# Sequence Changes in a Three-Helix Minibinder Against a Bacillaceae Transposase

The target is a transposase from Bacillaceae, possibly one domain of it; the binder is an 84-residue minibinder.

Target sequence: MSKITFSTKDINILQKNPNIQRVSERSITYTDDFKNRFIDEYQTGKFPRQIFEENGFNVEIIGIKRIEQSAYRWKKAVAVFRTSDRAIFIQQTRFFY

Starting binder sequence: SEREYLRLAKRIARALSEALRNDREKARRLLKRYMELLQSAIARNFSERVIMKIFVRVYLIVMDYLNGLAGGGAADDDDDADDQ

In silico complex, binder last:
């Protein structure tokens, strides 16, 4: 439904959520605190939709596809931490400096 | 303490995210400082939850930065639906 762009009404609603750092017609930037809270709650067995709803998001405004895409990216961080891939990431940051 | 490490990690991460866009040398120093904090937390045997939170925060910042370098224009998830 509202999968491509947000209406002005939807933007106004989203902007009131303290878990949003920035929202535009095409994108949402979540606070770092929400991303980290999502990860904590996901590890307790909650579904991504449930976590977003409990944190004040209306799934009909955001859309389940966007929620699933965000969850995929955030869950990957935990997967990297729990495998030998975290050592690879840490070594790559040393190359940056 | 673990709480102080989490607070400091958040502060450094915010500064790092800003520096990545406009000051590569500052970003380098902040990333190094962040990674030293992470290694210190590990060395002090902080809980896995705390160490994971510190790691995940910098991982997401770095990955968002790298995605910005690679993508440029794609802000819409719907454009990814039809890969040929």
């Amino acid at each position: 439904m509202s999968k491509i762009t947000f209406s002005t009404k939807d933007i106004n609603i989203l902007q009131k959520n303290p878990n949003i750092q920035r929202v535009s017609e095409r994108s949402i930037t979540y606070t770092d605190d929400f991303k980290n809270r999502f990860i904590d709650e996901y590890q307790t067995g909650k579904f991504p939709r449930q976590i977003f709803e409990e944190n004040g998001f209306n799934v009909e405004i955001i859309g389940i596809k966007r929620i699933e895409q965000s969850a995929y990216r955030w869950k990957k961080a935990v997967a990297v931490f729990r495998t030998s891939d975290r050592a690879i990431f840490i070594q790559q940051t040393r190359f940056f400096y | 303490s673990e709480r102080e490490y989490l607070r400091l990690a958040k502060r450094i991460a915010r500064a790092l995210s800003e520096a990545l866009r406009n000051d590569r040398e500052k970003a380098r120093r902040l990333l190094k400082r962040y990674m030293e904090l992470l290694q210190s937390a590990i060395a002090r045997n902080f809980s896995e939850r705390v160490i994971m939170k510190i790691f995940v925060r910098v991982y997401l910042i770095v990955m968002d930065y790298l995605n910005g370098l690679a993508g440029g224009g794609a802000a819409d998830d719907d454009d990814d639906a039809d890969d040929q």

The structures are computed models and the binding outcomes are judged from them; nothing here has been measured.

The starting binder meets a largely helical surface of the target. Helix 2 lies against target residues F96 and Y97 near the C-terminus, through L20's neighbor R24 and through R28, L31 and K32, while M35 reaches I90. Helix 3 covers a broader nonpolar patch: F55 and Y59 rest on V80 and F89, V56 and L60 on A77, and E48, I51 and M52 on F81. Charged pairs sit around this patch, with binder K10 facing target D33, K53 facing D40, and D64 facing K35. After helix 3 comes a flexible, acidic C-terminal loop. Each candidate below is compared with the best design so far.

## R24M + Q39W + D77Q

With R24M + Q39W + D77Q, the binder is predicted to hold the target less firmly, and the starting design is kept. In helix 2, R24 rests on target F96, whereas M24 rests on Y97. Q39 merely approaches I90, but W39 covers F81, R86 and F89. In the loop, D77 lies near R66 and Q69; Q77 lies near S27 and R73. The binder also shifts, and K32 loses Y97. One possible cost is D77's negative charge near basic R66, though the three swaps cannot be separated.

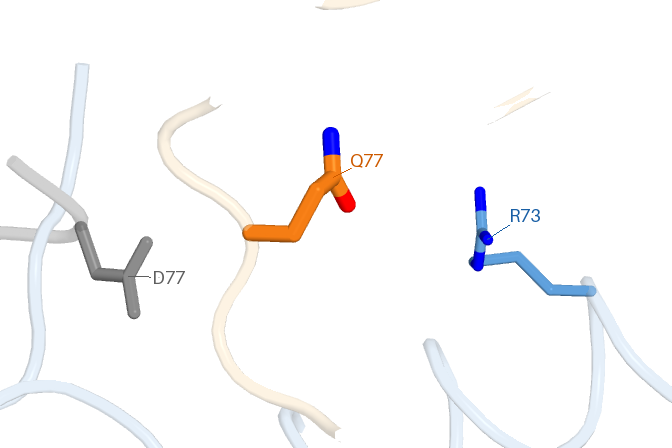
Close-up of D77Q near target residue R73, with the old side chain in gray, the new one in orange, the target in blue, and the old binder laid onto the new pose. The close-ups each come from a single predicted structure, whose polar contacts are dashed; the discussion ignores those that don't recur across predictions.

## E4A + K32E + D76A

For binding to the target, E4A + K32E + D76A is predicted to be inconsequential, and the candidate is not carried forward. Position 4, in helix 1, has no steady target contact before or after. In helix 2, both K32 and E32 lie against Y97. Loop residue D76 sits loosely near K3, and A76 loosely near R22. The binder shifts and L31 loses Y97. The swapped side chains probably matter little here because their contacts are either weak or retained.

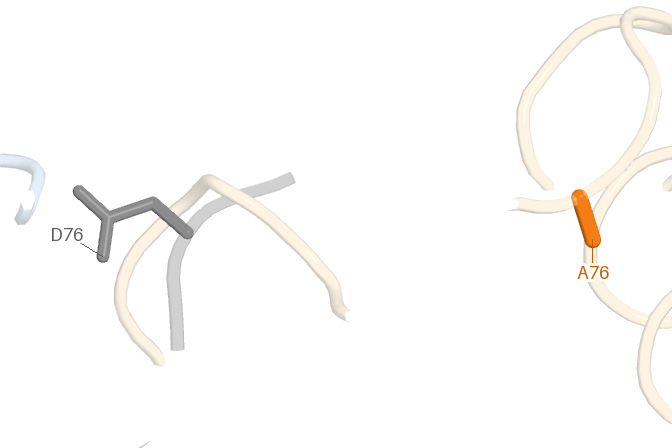
Close-up of D76A, with the old binder laid onto the new pose and no target residue close enough to be drawn.

## Y59V

Affinity of the binder for the target following Y59V, with the best design so far as reference, is predicted to decrease; the swap is dropped. Y59, midway along helix 3, covers target A77, V80 and F89. V59 keeps A77 and F89 but loses V80. As the binder shifts, M35 loses I90 and M63 loses F89, while D76 gains a salt bridge with K35. Valine is smaller and lacks the aromatic ring, so it likely covers this nonpolar surface less well.

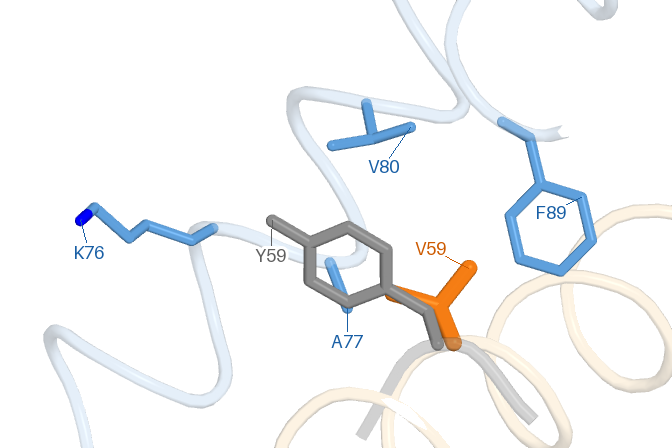
Close-up of Y59V with target residues K76, A77, V80 and F89.

## Q39L + V56W + D77E

For Q39L + V56W + D77E, the predicted call is a large reduction in binding, and the best design so far stands. Before the swaps, helix 3 residue V56 fits against target A77 and V78, while Q39 and D77 make only loose contacts. Afterwards the model settles on no reliable placement, so no new contacts can be read. Tryptophan's bulk may be too much where valine fits, but nothing here isolates V56W from its companions.

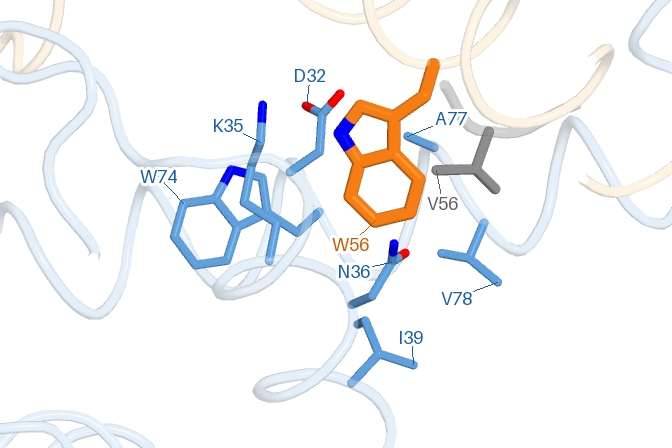
Close-up of V56W with target residues D32, K35, N36, I39, W74, A77 and V78.

## R28Y + K32I + Y59E

After R28Y + K32I + Y59E, the predicted affinity for the target is far lower, and the candidate is set aside. In helix 2, R28 lies on F96 and Y97, and K32 on Y97; in helix 3, Y59 covers A77, V80 and F89. The new binder has no dependable modelled position, so its contacts are unknown. E59 would bring a negative charge to a nonpolar patch, a plausible contributor, although the other two swaps may share the loss.

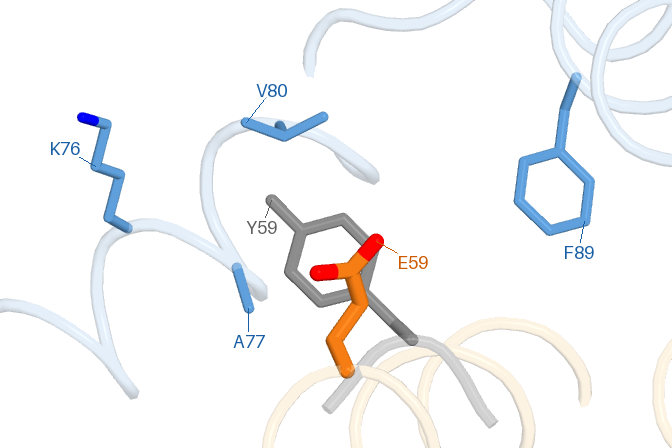
Close-up of Y59E with target residues K76, A77, V80 and F89.

## L66R

Benchmarked against the best design so far, the L66R variant ranks higher for predicted binding, and R66 is carried forward. L66, near the end of helix 3, has no steady target contact; R66 comes only loosely near Q92 and F96. The binder shifts as well: S17 gains a hydrogen bond to D32, R57 settles on N36, and D76 reaches Y30. Since R66's own contacts are slight, the gain may come mostly through this shift.

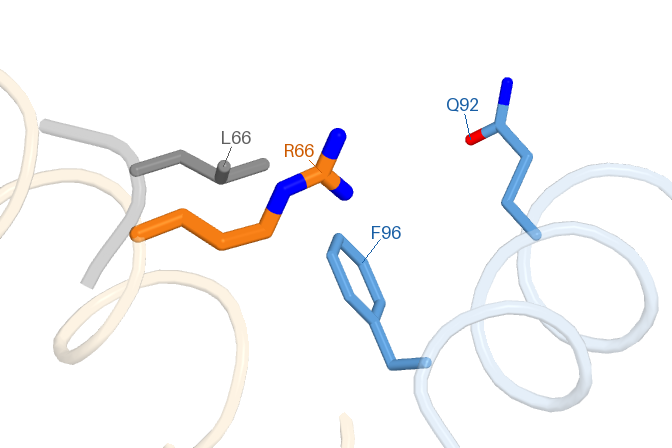
Close-up of L66R with target residues Q92 and F96.

## R24L + N67R + A81P

With R24L + N67R + A81P, the binder is predicted to hold the target more firmly, and all three swaps are carried forward. In the shifted pose, position 24 has no steady target contact as either arginine or leucine. N67, at the end of helix 3, touches nothing, whereas R67 lies against target R73 despite their like charges. In the loop, A81 is free and P81 meets M1. The added contacts at 67 and 81 may help, but the gain cannot be divided among the swaps.

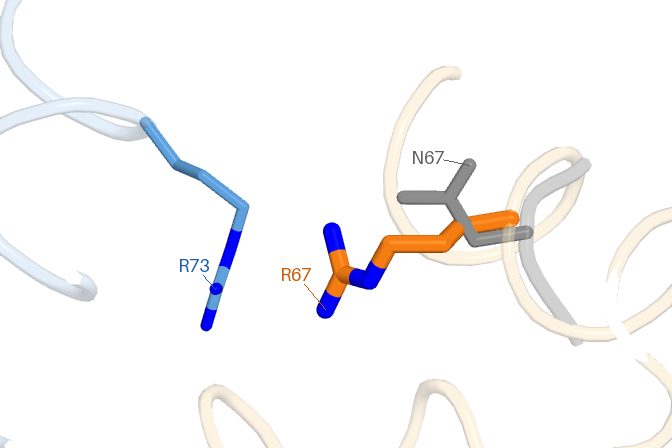
Close-up of N67R with target residue R73.

## R28G + L31F + D78V

For binding to the target, R28G + L31F + D78V is predicted to be harmful, and the best design so far is unchanged. R28's side chain hydrogen-bonds to the backbone of target F96 and covers F96 and Y97; G28 only approaches F96. F31 keeps L31's contacts with T93 and Y97 and adds F96. Position 78 is free of steady contact either way. Glycine has no side chain to replace what arginine supplies, which may outweigh the gain at 31.

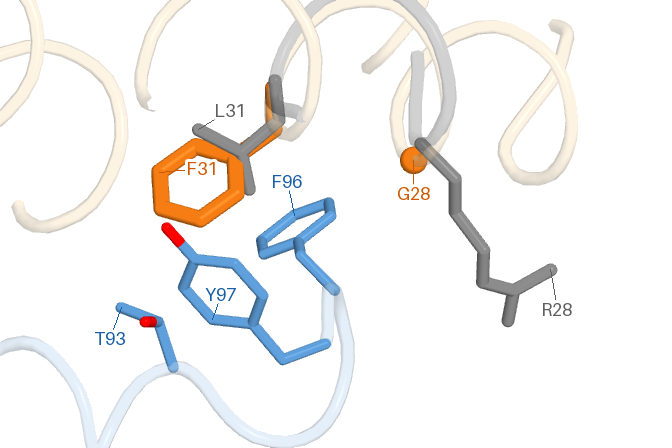
Close-up of R28G and L31F with target residues T93, F96 and Y97.

## E48D + I51L + F55L

Affinity of the binder for the target following E48D + I51L + F55L, with the best design so far as reference, is predicted to decrease greatly; none of the swaps is kept. All three sit in helix 3. D48 and L51 still rest on target F81, as E48 and I51 do. F55 spans V80, F81, R86 and F89, but L55 retains only R86. Loss of the aromatic ring is the likeliest cause, though the swaps were made together.

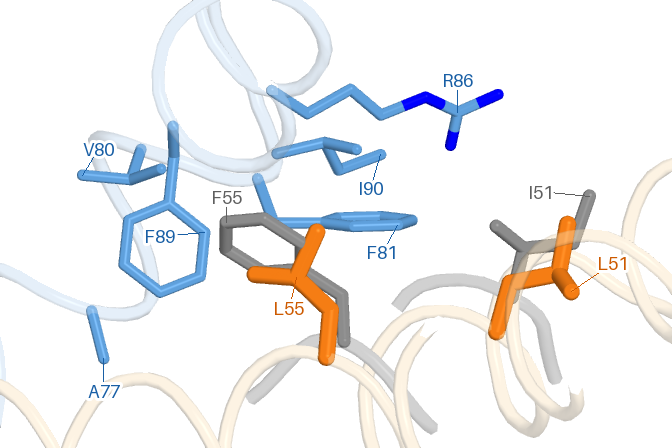
Close-up of I51L and F55L with target residues A77, V80, F81, R86, F89 and I90.

## L38I

For L38I, the predicted call is reduced binding, and leucine stays. L38, in helix 2, rests on target I90; I38 has no steady target contact. Neighboring M35 exchanges I90 for F89, and I61 gains D32. The two side chains are equally greasy and equal in size, so the difference probably lies in isoleucine's different branching, which leaves I90 less well covered.

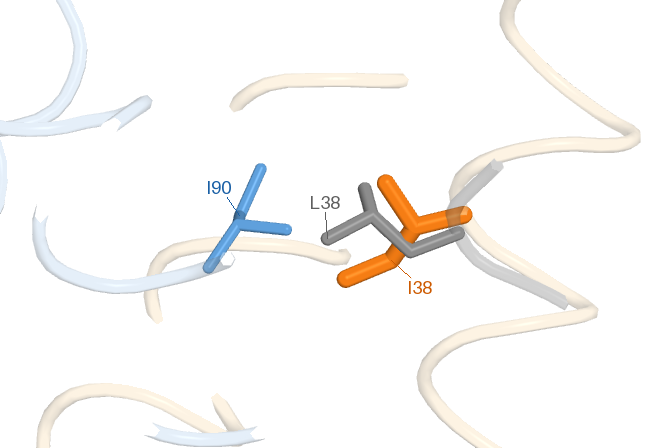
Close-up of L38I with target residue I90.

## R28Q + F55M + D82F

After R28Q + F55M + D82F, the predicted affinity for the target is far lower, and the candidate is not kept. Q28 still lies on F96 but loses Y97 and the hydrogen bond to F96's backbone. M55 keeps F81, R86 and F89 but loses V80. Loop position 82 has no steady contact in either form. Elsewhere, V62 trades F89 for T93. Methionine lacks phenylalanine's ring, which may make it a poorer partner for F81 and F89, although R28Q could also contribute.

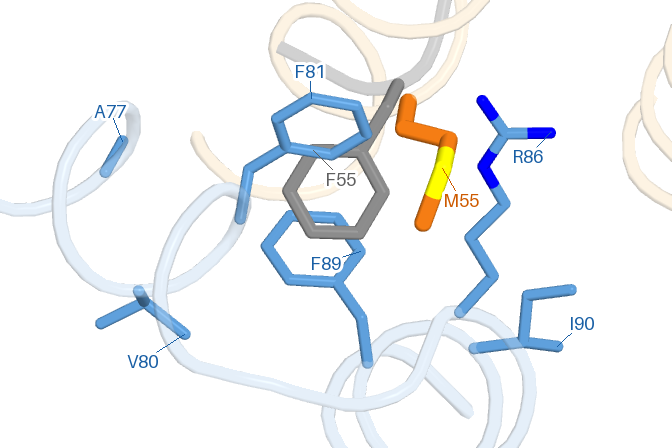
Close-up of F55M with target residues A77, V80, F81, R86, F89 and I90.

## L38Y + I51T + K53L

Benchmarked against the best design so far, the L38Y + I51T + K53L variant ranks higher for predicted binding, and all three swaps are carried forward. Y38 lies on target F81, where L38 had lain on I90. T51 only approaches F81, which I51 had covered. K53 sits loosely near D40, while L53 rests on N36 and D40 and its backbone hydrogen-bonds to N36. K10 now pairs with D33 and R49 with D40. Y38's aromatic ring plausibly suits F81, but the share of each swap is unknown.

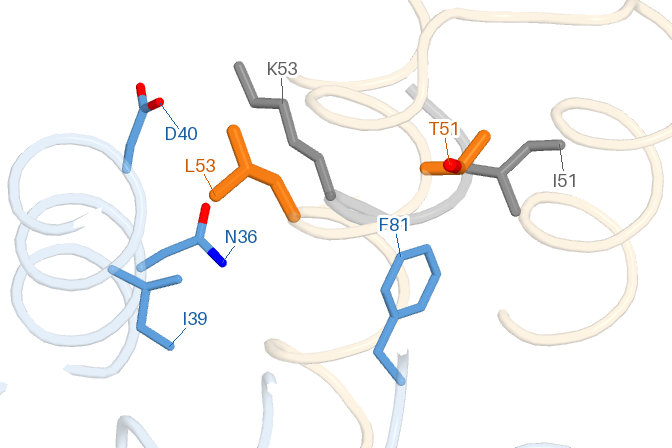
Close-up of I51T and K53L with target residues N36, I39, D40 and F81.

## M52V + V62Q + A74N

With M52V + V62Q + A74N, the binder is predicted to hold the target much less firmly, and the swaps are rejected. In helix 3, M52 touches I39 and F81; V52 keeps only F81. Position 62 stays on F89 as valine or glutamine, and loop position 74 is free throughout. The binder shifts, M63 loses F89, and D76 loses T29 and its hydrogen bond to Y30's backbone. Valine's shorter side chain may account for the loss of I39.

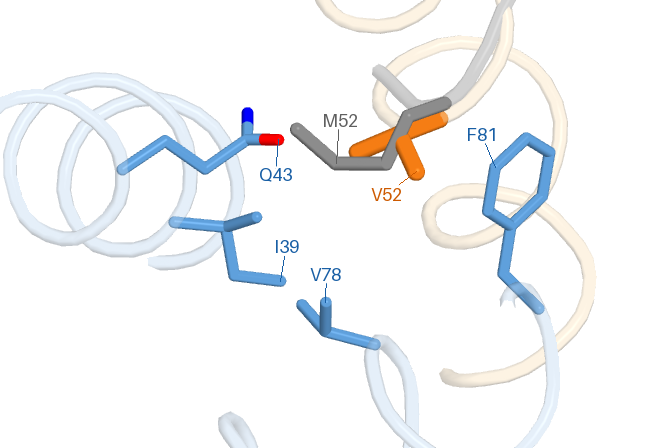
Close-up of M52V with target residues I39, Q43, V78 and F81.

## S17R + M52L + D80A

For binding to the target, S17R + M52L + D80A is predicted to be inconsequential, so the best design so far remains. In helix 1, S17's hydrogen bond to D32 becomes a salt bridge from R17, which also sits near like-charged K35. L52 keeps F81 and exchanges I39 for Q43 and V78. D80's loose approach to Q69 disappears with A80. Leucine resembles methionine in size and greasiness, which may be why position 52 accepts it.

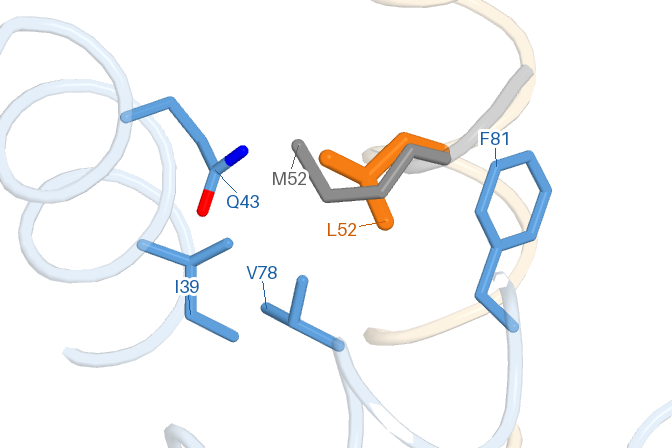
Close-up of M52L with target residues I39, Q43, V78 and F81.

## K10H + V58S + R66S

Affinity of the binder for the target following K10H + V58S + R66S, with the best design so far as reference, is predicted to decrease, and the swaps are dropped. In helix 1, K10 forms a salt bridge with D33; H10 rests on D32 instead. Position 58 stays loosely near F89, and S66 loses R66's faint approach to Q92. S17 loses D32, and L53 loses its backbone hydrogen bond to N36. Histidine is mostly uncharged near neutral pH, so it is probably a weaker partner for the acidic pair.

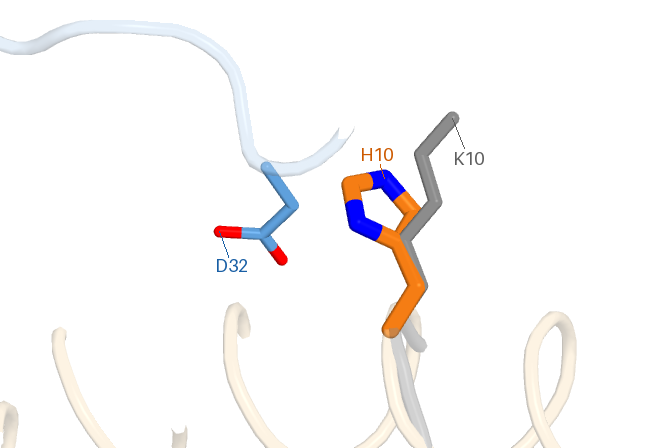
Close-up of K10H with target residue D32 and the old binder laid onto the new pose.

## R14N + Y38E + D76S

For R14N + Y38E + D76S, the predicted call is a large reduction in binding, and all three original residues stay. R14's salt bridge with D33 gives way to N14's loose approach to D32. Y38 leaves F81, and E38 pairs with R86. D76 had paired with K35, covered T29, Y30 and W74, and hydrogen-bonded to I28, Y30, S70 and R73; S76 only nears S27. Uncharged serine cannot replace the salt bridge to K35, a likely part of the loss.

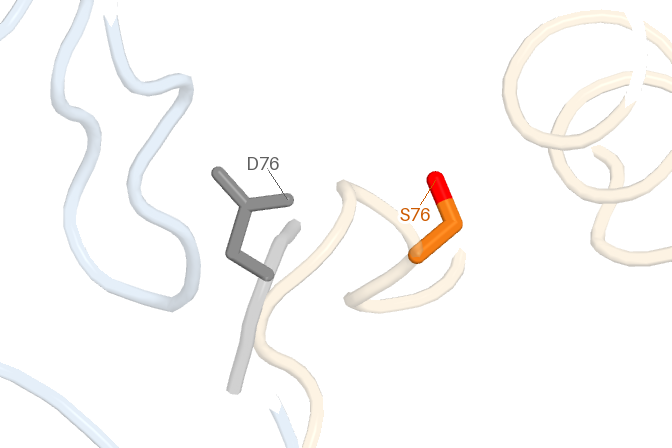
Close-up of D76S, with the old binder laid onto the new pose and no target residue close enough to be drawn.

## R49Q + L60Y + R66A

After R49Q + L60Y + R66A, the predicted affinity for the target is far lower, and the candidate is discarded. In helix 3, R49 has a salt bridge with D40, which Q49 only approaches. Y60 keeps L60's contacts with K35, W74 and A77 and adds I39. A66 has no steady contact. S17 also loses D32, and M52 loses I39. Neutral glutamine cannot match arginine's charge attraction to D40, which may matter more than the contact gained at 60.

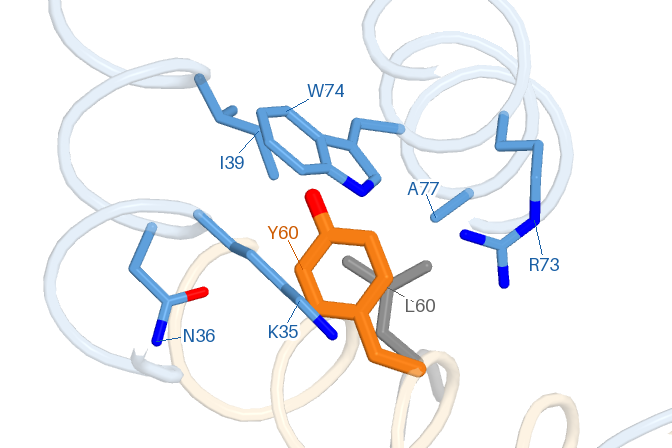
Close-up of L60Y with target residues K35, N36, I39, R73, W74 and A77.

## S17R

Benchmarked against the best design so far, the S17R variant ranks equally for predicted binding, and serine is retained. Tested alone, R17 again replaces a hydrogen bond to D32 with a salt bridge, and again sits near K35. M52 gains V78, while R57 loses its hydrogen bond to N36. Attraction to D32 and repulsion from K35 may roughly cancel.

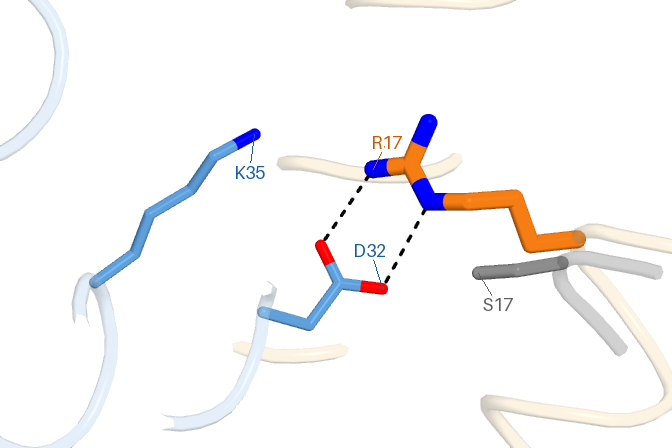
Close-up of S17R with target residues D32 and K35.

## L31N + R57E + V58S

With L31N + R57E + V58S, the binder is predicted to hold the target far less firmly, and the swaps are refused. L31 covers F96 and Y97 from helix 2. In helix 3, R57 pairs with D33 and hydrogen-bonds to N36, while V58 only nears F89. The new model offers no trustworthy placement, so later contacts cannot be described. E57 would set a negative charge near D33, a probable source of repulsion, though L31N may matter as well.

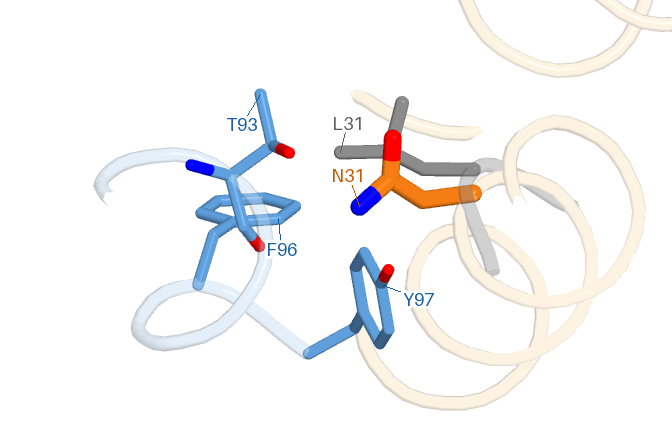
Close-up of L31N with target residues T93, F96 and Y97, the variant laid onto the earlier design's pose.

## The Overall Best Design

The overall best is the design that gained L38Y + I51T + K53L, on top of L66R and R24L + N67R + A81P. It is predicted to bind far better than the start.

Final binder sequence: SEREYLRLAKRIARALSEALRNDLEKARRLLKRYMELYQSAIARNFSERVTMLIFVRVYLIVMDYRRGLAGGGAADDDDDPDDQ

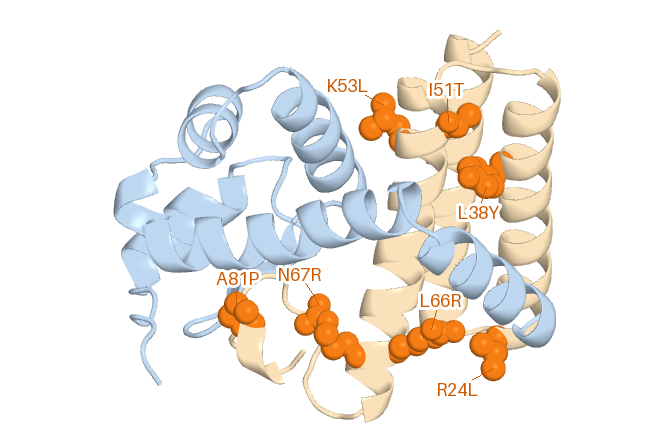
The whole final complex, with the target in pale blue, the binder in pale orange, and the side chains that differ from the start as orange spheres.

## What This Target Wants from a Binder

The predictions favor a nonpolar, partly aromatic core on helix 3. F55 and Y59 face V80 and F89: Y59V alone weakens predicted binding, and both smaller replacements of F55 sit in heavily losing combinations. Position 52 seems to accept methionine or leucine, but perhaps not valine. On helix 2, L31 and M35 suit the greasy surface around I90, F96 and Y97, R28 adds a hydrogen bond, and a tyrosine at 38 can meet F81.

Around that core, the predictions favor opposite charges: basic K10, R14, R49 and R57 toward D33 and D40, and acidic D64, D76 and D77 toward K35 and R66. Every swap that removed one of the basic residues came in a losing combination, so the individual costs remain uncertain. D76 depends on context: alanine is tolerated while the loop is loosely placed, but serine appears in a large loss once the loop is engaged. Position 17 accepts serine or arginine.

What to avoid, on this evidence, is shrinking the aromatic residues, placing acid at 59 or 57, and trimming R28. Extra contact alone is no guarantee, as W39 and Y60 both show.